# Nanobody design against a bacterial CENP-V/GFA domain-containing protein

The target is a bacterial CENP-V/GFA domain-containing protein, with the sequence: MLRGACLCDRVSVEVAGPIEHQPEACHCKMCRKQSGHVLAAVNVRRDALAVGGEQHVRWYRSSDKVERGFCSACGSTLFWKPTIEGYEFTAVAMGLFDGPTGLHLSKHTFVGEKGDYYEITDGLPQSDSY

The starting nanobody, numbered sequentially along its chain, is: QVQLVESGGGLVQPGGSLRLSCAASGIIGDIRSAGWYRQAPGKQRELVARSYRYFSPDYADSVKGRFTISRDNDKSTVYLQMNSLKPEDTAVYYCNIRYVDAETGYLESSWGQGTQVTVSS

Predicted complex (target, then binder):
């Protein structure tokens, strides 16, 4: 079971069972503005994700299809969540997890929108979209 | 291993007071938050109060103004001062801590065994 929390510990996350996906780094402008840099997140099944302190999760609707969750008290980036009916996953920010995750970054998305202040040097796949 | 020992429960008349204590032992590392939850027969466990490092505590609406959570970081102990007790406060009260295990670095959550609080006329 993978566990994490926001900076102030008001919001906690627990992920049951094996995680089916590896984390991805999103370089899109929205992700960079919300997180302060690249957003590395892992898609987890919504039925495997338990959230404690949900009253402190505030959602910002960044498009007609996506909500972004953050802690209302400390501002920690928490979630990227599609609002499409029947979508089964929520992306959880990798920075929330404490201790070894056993996960490895697998690719970079939206690299056409990356900032000029850094380079991608890890040799992982890059895409201009998802 | 972390062990939590609750104490201070008991039988009290309406309007009375109790102070619950939760002493944590075996903790190696940082305690992120600690709190009290309660469960009455046939009901789901509910948050009563939770204390955070550097931030205001959370309280259930039903206990605001009557209950106060506090922590003694030197003793790894969390307290719940319960004043103006009502029959509806009758429940088993559970301590919970969230902490980083200093040996593994994992975030862990531990529960106590519970202490009974009974408020009866």
């Amino acid at each position: 079971m993978l566990r994490g929390a926001c900076l102030c510990d008001r919001v906690s996350v627990e992920v049951a069972g094996p995680i089916e996906h590896q984390p991805e780094a999103c370089h899109c402008k929205m992700c960079r503005k919300q997180s302060g840099h690249v957003l590395a997140a892992v898609n987890v099944r919504r039925d495997a994700l338990a959230v404690g302190g949900e009253q402190h999760v505030r959602w910002y609707r960044s498009s007609d299809k996506v909500e972004r969750g953050f802690c209302s008290a400390c501002g920690s980036t928490l979630f990227w969540k599609p609002t499409i009916e029947g979508y089964e996953f929520t992306a959880v920010a990798m920075g929330l997890f404490d201790g070894p995750t056993g996960l490895h970054l697998s690719k970079h998305t939206f690299v056409g929108e990356k900032g000029d202040y850094y380079e991608i040097t890890d040799g992982l796949p890059q895409s201009d979209s998802y | 291993q972390v062990q939590l020992v609750e104490s201070g429960g008991g039988l009290v008349q309406p309007g009375g007071s109790l102070r619950l204590s939760c002493a944590a032992s075996g903790i190696i590392g940082d305690i992120r938050s600690a709190g009290w939850y309660r469960q009455a027969p046939g009901k789901q466990r509910e948050l009563v109060a939770r204390s955070y490092r550097y931030f205001s505590p959370d309280y259930a609406d039903s206990v605001k103004g009557r209950f106060t959570i506090s922590r003694d970081n030197d003793k790894s102990t969390v307290y719940l001062q319960m004043n103006s007790l009502k029959p509806e406060d009758t429940a088993v009260y559970y301590c919970n801590i969230r902490y980083v295990d200093a040996e593994t670095g994992y975030l862990e959550s531990s529960w106590g065994q519970g202490t009974q609080v009974t408020v009866s006329s």

All structures and binding effects here come from computation, and none is an experimental measurement.

## Binder loops facing target C8 to R10

What happens when the starting binder takes the swaps S33T+S56Q? The pair is predicted to weaken binding. In the parent, the best design so far, S33 in CDR1 hydrogen-bonds to target D9, and S56 in CDR2 has a backbone hydrogen bond with target R10. Both replacements are bulkier and might crowd this target loop, but the variant cannot be placed reliably enough to tell. The parent stays.

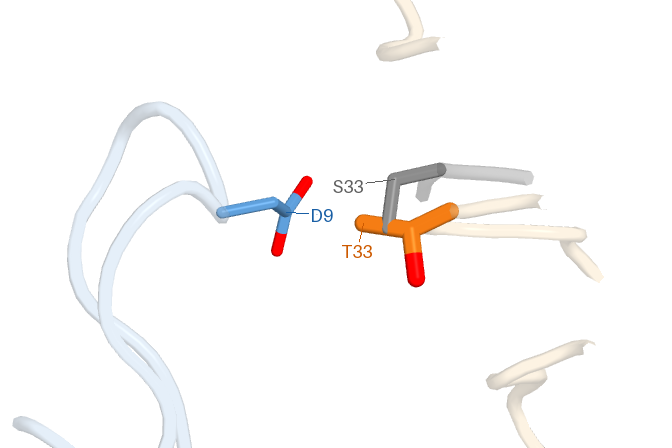
S33T near target D9, with the old side chain gray, the new one orange and target residues blue. These views use one predicted model apiece and draw its polar contacts as dashes; a bond that most other predictions lack is treated as absent in the text.

How does S33E+G105V compare? Predicted binding weakens, and the swaps are dropped. Glutamate puts a negative charge where the binder's serine bonded to the acidic target D9. In CDR3, G105 shares a backbone hydrogen bond with target G99, and valine may restrict the geometry this needs. Either explanation is an inference, since the variant's pose is uncertain.

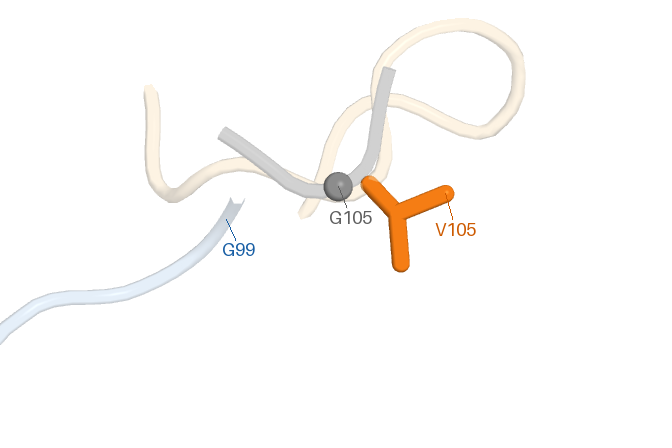
G105V near target G99, with the variant laid onto the parent's pose.

What does F55W+D58E do in CDR2? It is predicted to weaken binding, so the parent is retained. Binder F55 rests against target C8, while binder D58 forms a salt bridge with target R10 and a hydrogen bond with target H56. Each swap keeps the chemical class but adds size, which may spoil the fit. No dependable pose is available to check this.

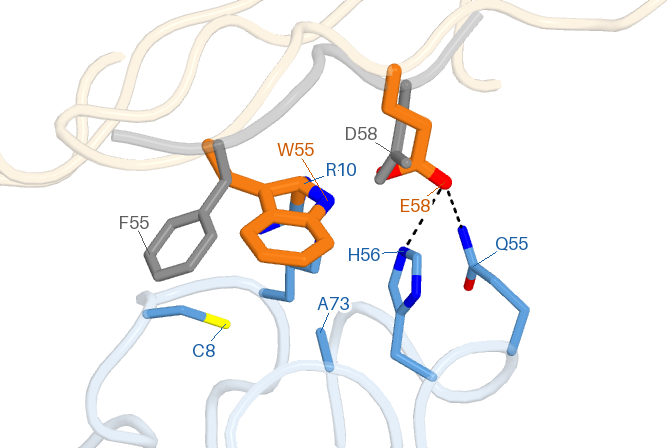
F55W+D58E with target C8, R10, Q55, H56 and A73.

What is the effect of R32Q alone? This CDR1 swap is predicted to weaken binding and is not kept. The parent's R32 lies against target D9 and forms a salt bridge with target D98. Glutamine can hydrogen-bond, but it is shorter and neutral. Although the new pose is unresolved, the result suggests that a long, positive side chain suits these aspartates.

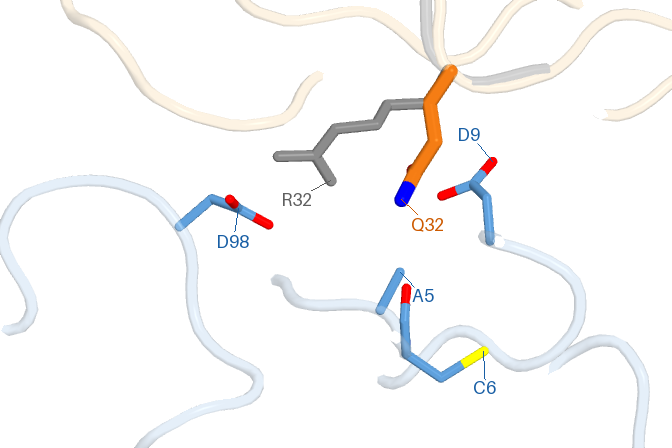
R32Q laid onto the parent's pose, near target A5, C6, D9 and D98.

## CDR3 near the target's N-terminus

How does the binder respond to L107T+E108M? Weaker binding is predicted, with no trustworthy placement on the target. The parent's L107 touches target G4 and D98, and its E108 pairs with target R3. Threonine offers less nonpolar surface, and methionine cannot form a salt bridge. The trial does not separate these effects, and both swaps are discarded.

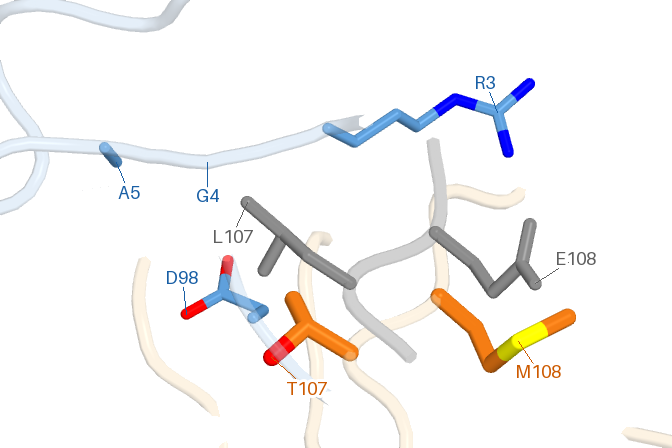
L107T+E108M beside target R3, G4, A5 and D98.

What about E108D, which retains the charge? It too is predicted to weaken binding, leaving the parent in place. Aspartate is one carbon shorter than the binder's glutamate and may have trouble reaching target R3. The modelled pose is too doubtful to confirm that, but charge alone appears insufficient here.

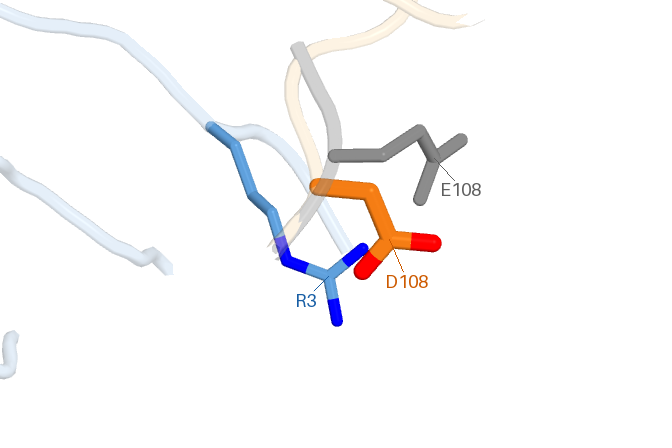
E108D beside target R3.

What follows from R32Y+L107Y? The two tyrosines are predicted to weaken binding and are set aside. Binder position 32 gives up the charge that paired with target D98, as it did with glutamine. Position 107 must accommodate a broad ring where leucine met target G4 and D98. Either could matter, and the variant finds no convincing pose.

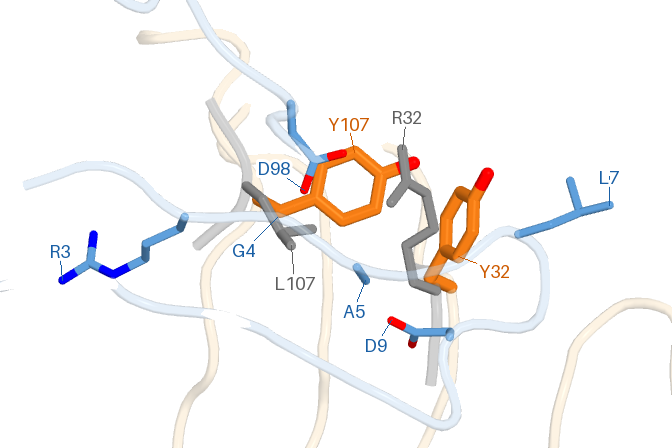
R32Y+L107Y among target R3, G4, A5, L7, D9 and D98.

## Aromatic positions across the loops

How does S33Y+Y52D fare? The prediction is for weaker binding, so neither swap is carried forward. In the parent, S33 bonds to target D9 and the Y52 ring lies against target D9 and R10. The swaps enlarge the small serine and replace the ring with an acid. Crowding and repulsion from D9 are plausible, though the complex is too uncertain to show either.

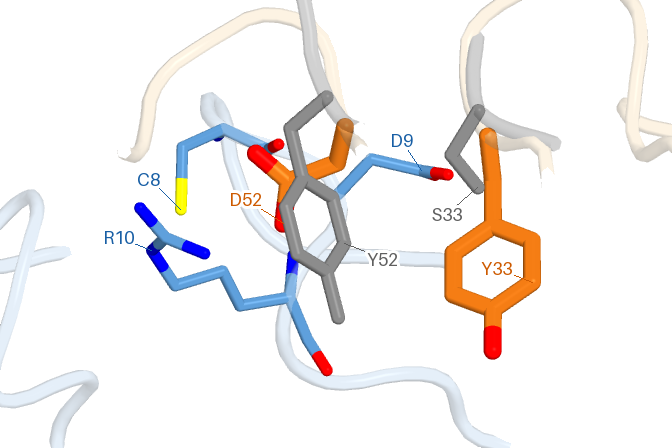
S33Y+Y52D laid onto the parent's pose, near target C8, D9 and R10.

What does Y106H change in CDR3? Binding is predicted to weaken, and tyrosine stays. Binder Y106 covers target G99 and P100, a natural match because aromatic faces sit well against proline. Histidine's smaller, more polar ring probably covers this patch less well, although its placement is unclear.

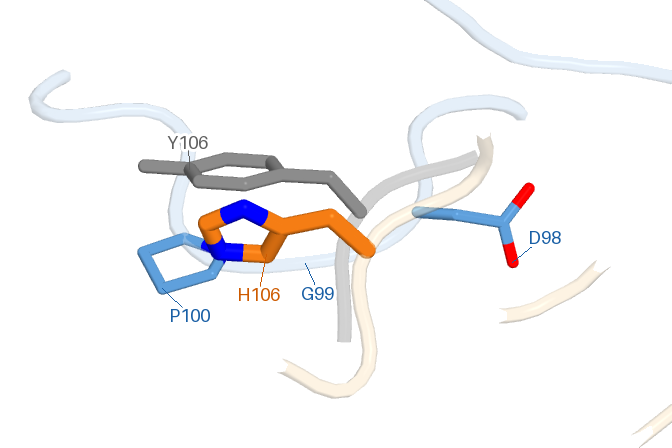
Y106H laid onto the parent's pose, near target D98, G99 and P100.

How does Y52F+D58E turn out? This pair is predicted to weaken binding, again without a reliable pose, and is dropped. Phenylalanine keeps the binder ring that met target D9 and R10, losing only the hydroxyl. Glutamate lengthens the acid that engaged target R10 and H56. D58E has now appeared in two unfavorable pairs, which casts suspicion on it without isolating it.

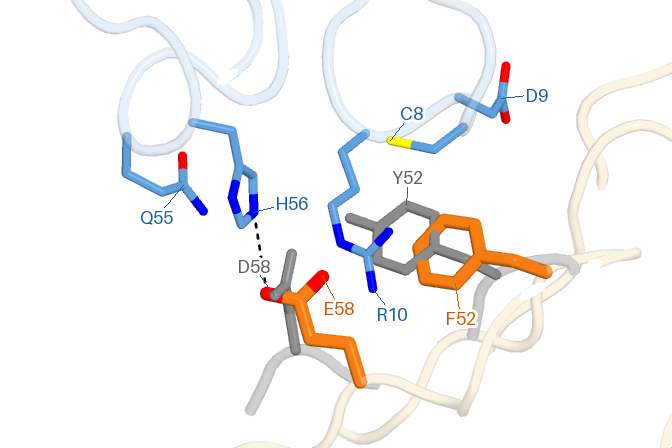
Y52F+D58E with target C8, D9, R10, Q55 and H56.

What comes of R32I+Y99W? Predicted binding weakens, and the parent is unchanged. Isoleucine cannot reproduce binder R32's salt bridge with target D98, while binder Y99 in CDR3 had no consistent target contact to lose. The earlier swaps at position 32 make the missing arginine a likely cause, but with the pose in doubt, tryptophan may also contribute.

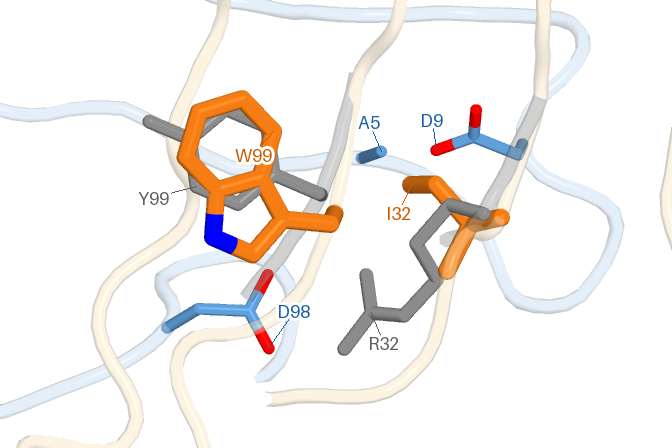
R32I+Y99W laid onto the parent's pose, near target A5, D9 and D98.

## The CDR1 and CDR2 side of the interface

What happens with D30E+Y54E? The pair is predicted to strengthen binding and becomes the new parent. Neither binder position, 30 in CDR1 or 54 in CDR2, touches the target consistently before or after. Elsewhere, binder R98 stops resting against target S12. These contacts do not explain the gain, and neither swap can be credited alone.

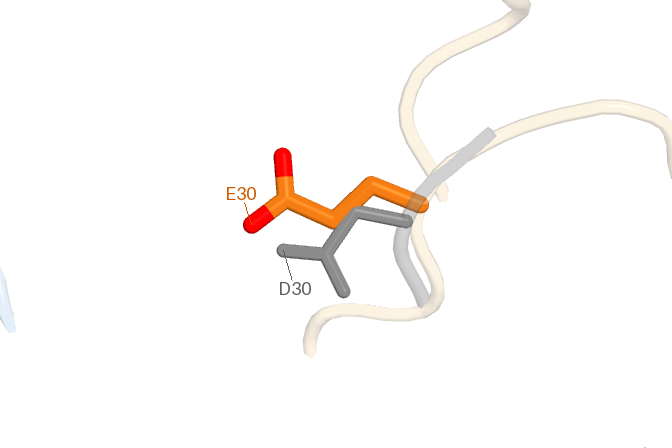
D30E, with no target residue close enough to be drawn.

How does Y52F+F55G affect this parent? Stronger binding is predicted, and both swaps are carried forward. Binder F52 lies against target D9 and R10 just as tyrosine did. At position 55, the ring that met target C8 is gone, and glycine only grazes target R10. Binder R50 gains a salt bridge with target D9, and binder E54 gains a backbone hydrogen bond with target R10.

The binder also loses D58's salt bridge with target R10, along with hydrogen bonds from R98 and Y106 to the backbone of target D9 and P100, respectively. Glycine may let CDR2 settle differently, though its effect is not isolated. Y52F fared poorly alongside D58E in the earlier parent, so its value may depend on the residues around it.

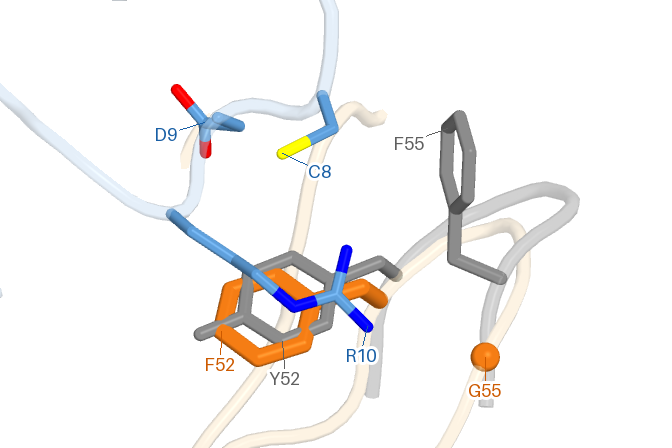
Y52F+F55G beside target C8, D9 and R10.

## CDR3 beside target D98

What does L107A do on its own? It is predicted to strengthen binding, giving a new parent. The binder's leucine touched target G4 and D98 and had a backbone hydrogen bond with target R3. Alanine stays against D98 and forms a backbone-to-backbone hydrogen bond with it, while the bond between binder G105 and target G99 disappears.

Binder R32 changes partners too, trading its salt bridge with target D98 for one with D9 and gaining hydrogen bonds to the backbone of target C6 and L7. The smaller side chain at 107 plausibly lets the binder seat itself in a way that favors these bonds.

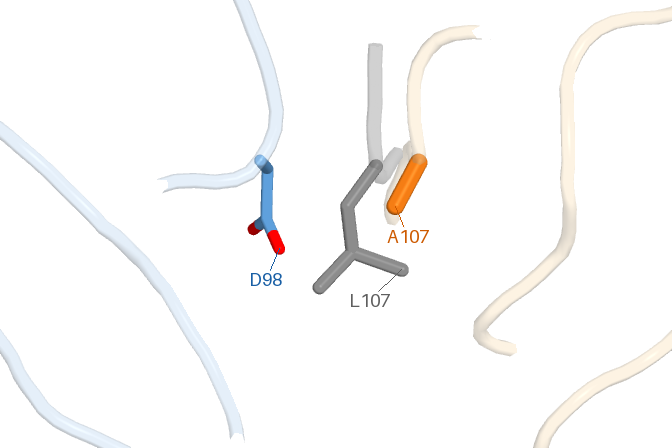
L107A beside target D98, with the old binder laid onto the new pose.

Where does R98I+A107M lead? It is predicted to weaken binding greatly and is rejected. The parent's R98 forms salt bridges with target D9 and D98, whereas isoleucine makes no lasting contact. Binder M107 spreads across target R3, G4, A5 and D98 but lacks alanine's backbone bond.

The binder moves on the target. Its R32 loses the bonds to target C6 and L7, and its S33 loses the bond to target D9. New contacts, from binder R32 and V100 to target D98 and from binder R53 to target D9, evidently do not compensate. Lost charge and added bulk may both contribute.

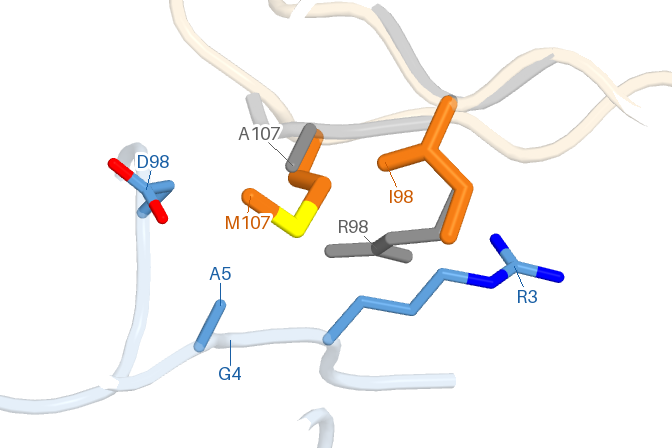
R98I+A107M near target R3, G4, A5 and D98, with the old binder laid onto the new pose.

And what of R98H+A107G? Predicted binding weakens, so the parent stands. Binder H98 still touches and hydrogen-bonds to target D9, but the mostly neutral histidine makes neither of arginine's salt bridges. Binder G107 only brushes target R3 and D98, without alanine's backbone bond.

Binder R32 returns to target D98, abandoning its bonds with C6 and L7 and its salt bridge with D9. Hydrogen bonds appear between binder D58 and target Q55 and between binder G105 and target G99. Glycine may be too small or flexible to hold the parent's arrangement, though the lost arginine could equally explain the result.

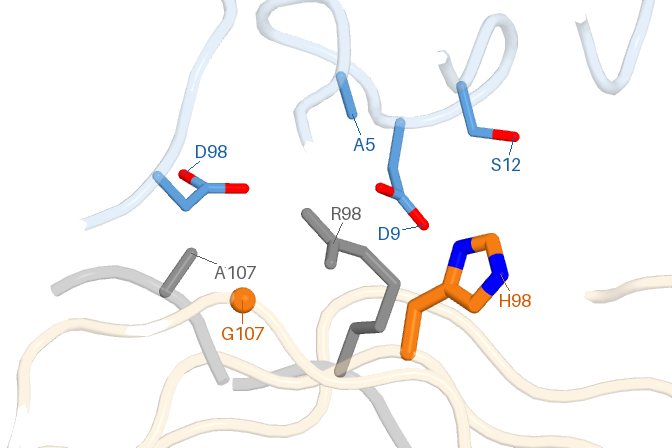
R98H+A107G with target A5, D9, S12 and D98.

## What the target asks of a binder

The best design overall carries D30E+Y52F+Y54E+F55G+L107A. It is predicted to bind far more strongly than the start, and its interface is modelled with confidence. Its sequence is: QVQLVESGGGLVQPGGSLRLSCAASGIIGEIRSAGWYRQAPGKQRELVARSFREGSPDYADSVKGRFTISRDNDKSTVYLQMNSLKPEDTAVYYCNIRYVDAETGYAESSWGQGTQVTVSS

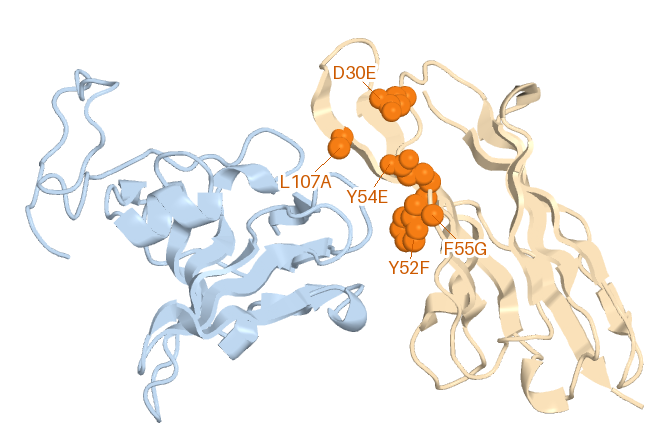
The final complex, with the target pale blue, the binder pale orange and side chains that differ from the start as orange spheres.

The predictions favor a binder organized around the target's loop aspartates, D9 and D98. Binder R32 pairs with D9 and reaches the backbone of target C6 and L7, while binder R98 bridges both aspartates. A small hydrogen-bonding serine at binder position 33 and an aromatic ring at 52 complete the surroundings of D9, with the ring also meeting target R10.

Toward the edges, the favored binder has a backbone bond from E54 to target R10, D58 against target H56, and Y106 over target G99 and P100. Alanine at 107 suits the approach to target D98. Glycine at 55 and glutamate at 30 and 54 belong to favorable pairs, but their individual worth is unknown.

The predictions argue most directly against R32Q, Y106H and E108D, each tried alone in the starting design. With less certainty, because the swaps came in pairs, they discourage replacing R98, enlarging S33 or D58, and putting either a bulky residue or glycine at 107.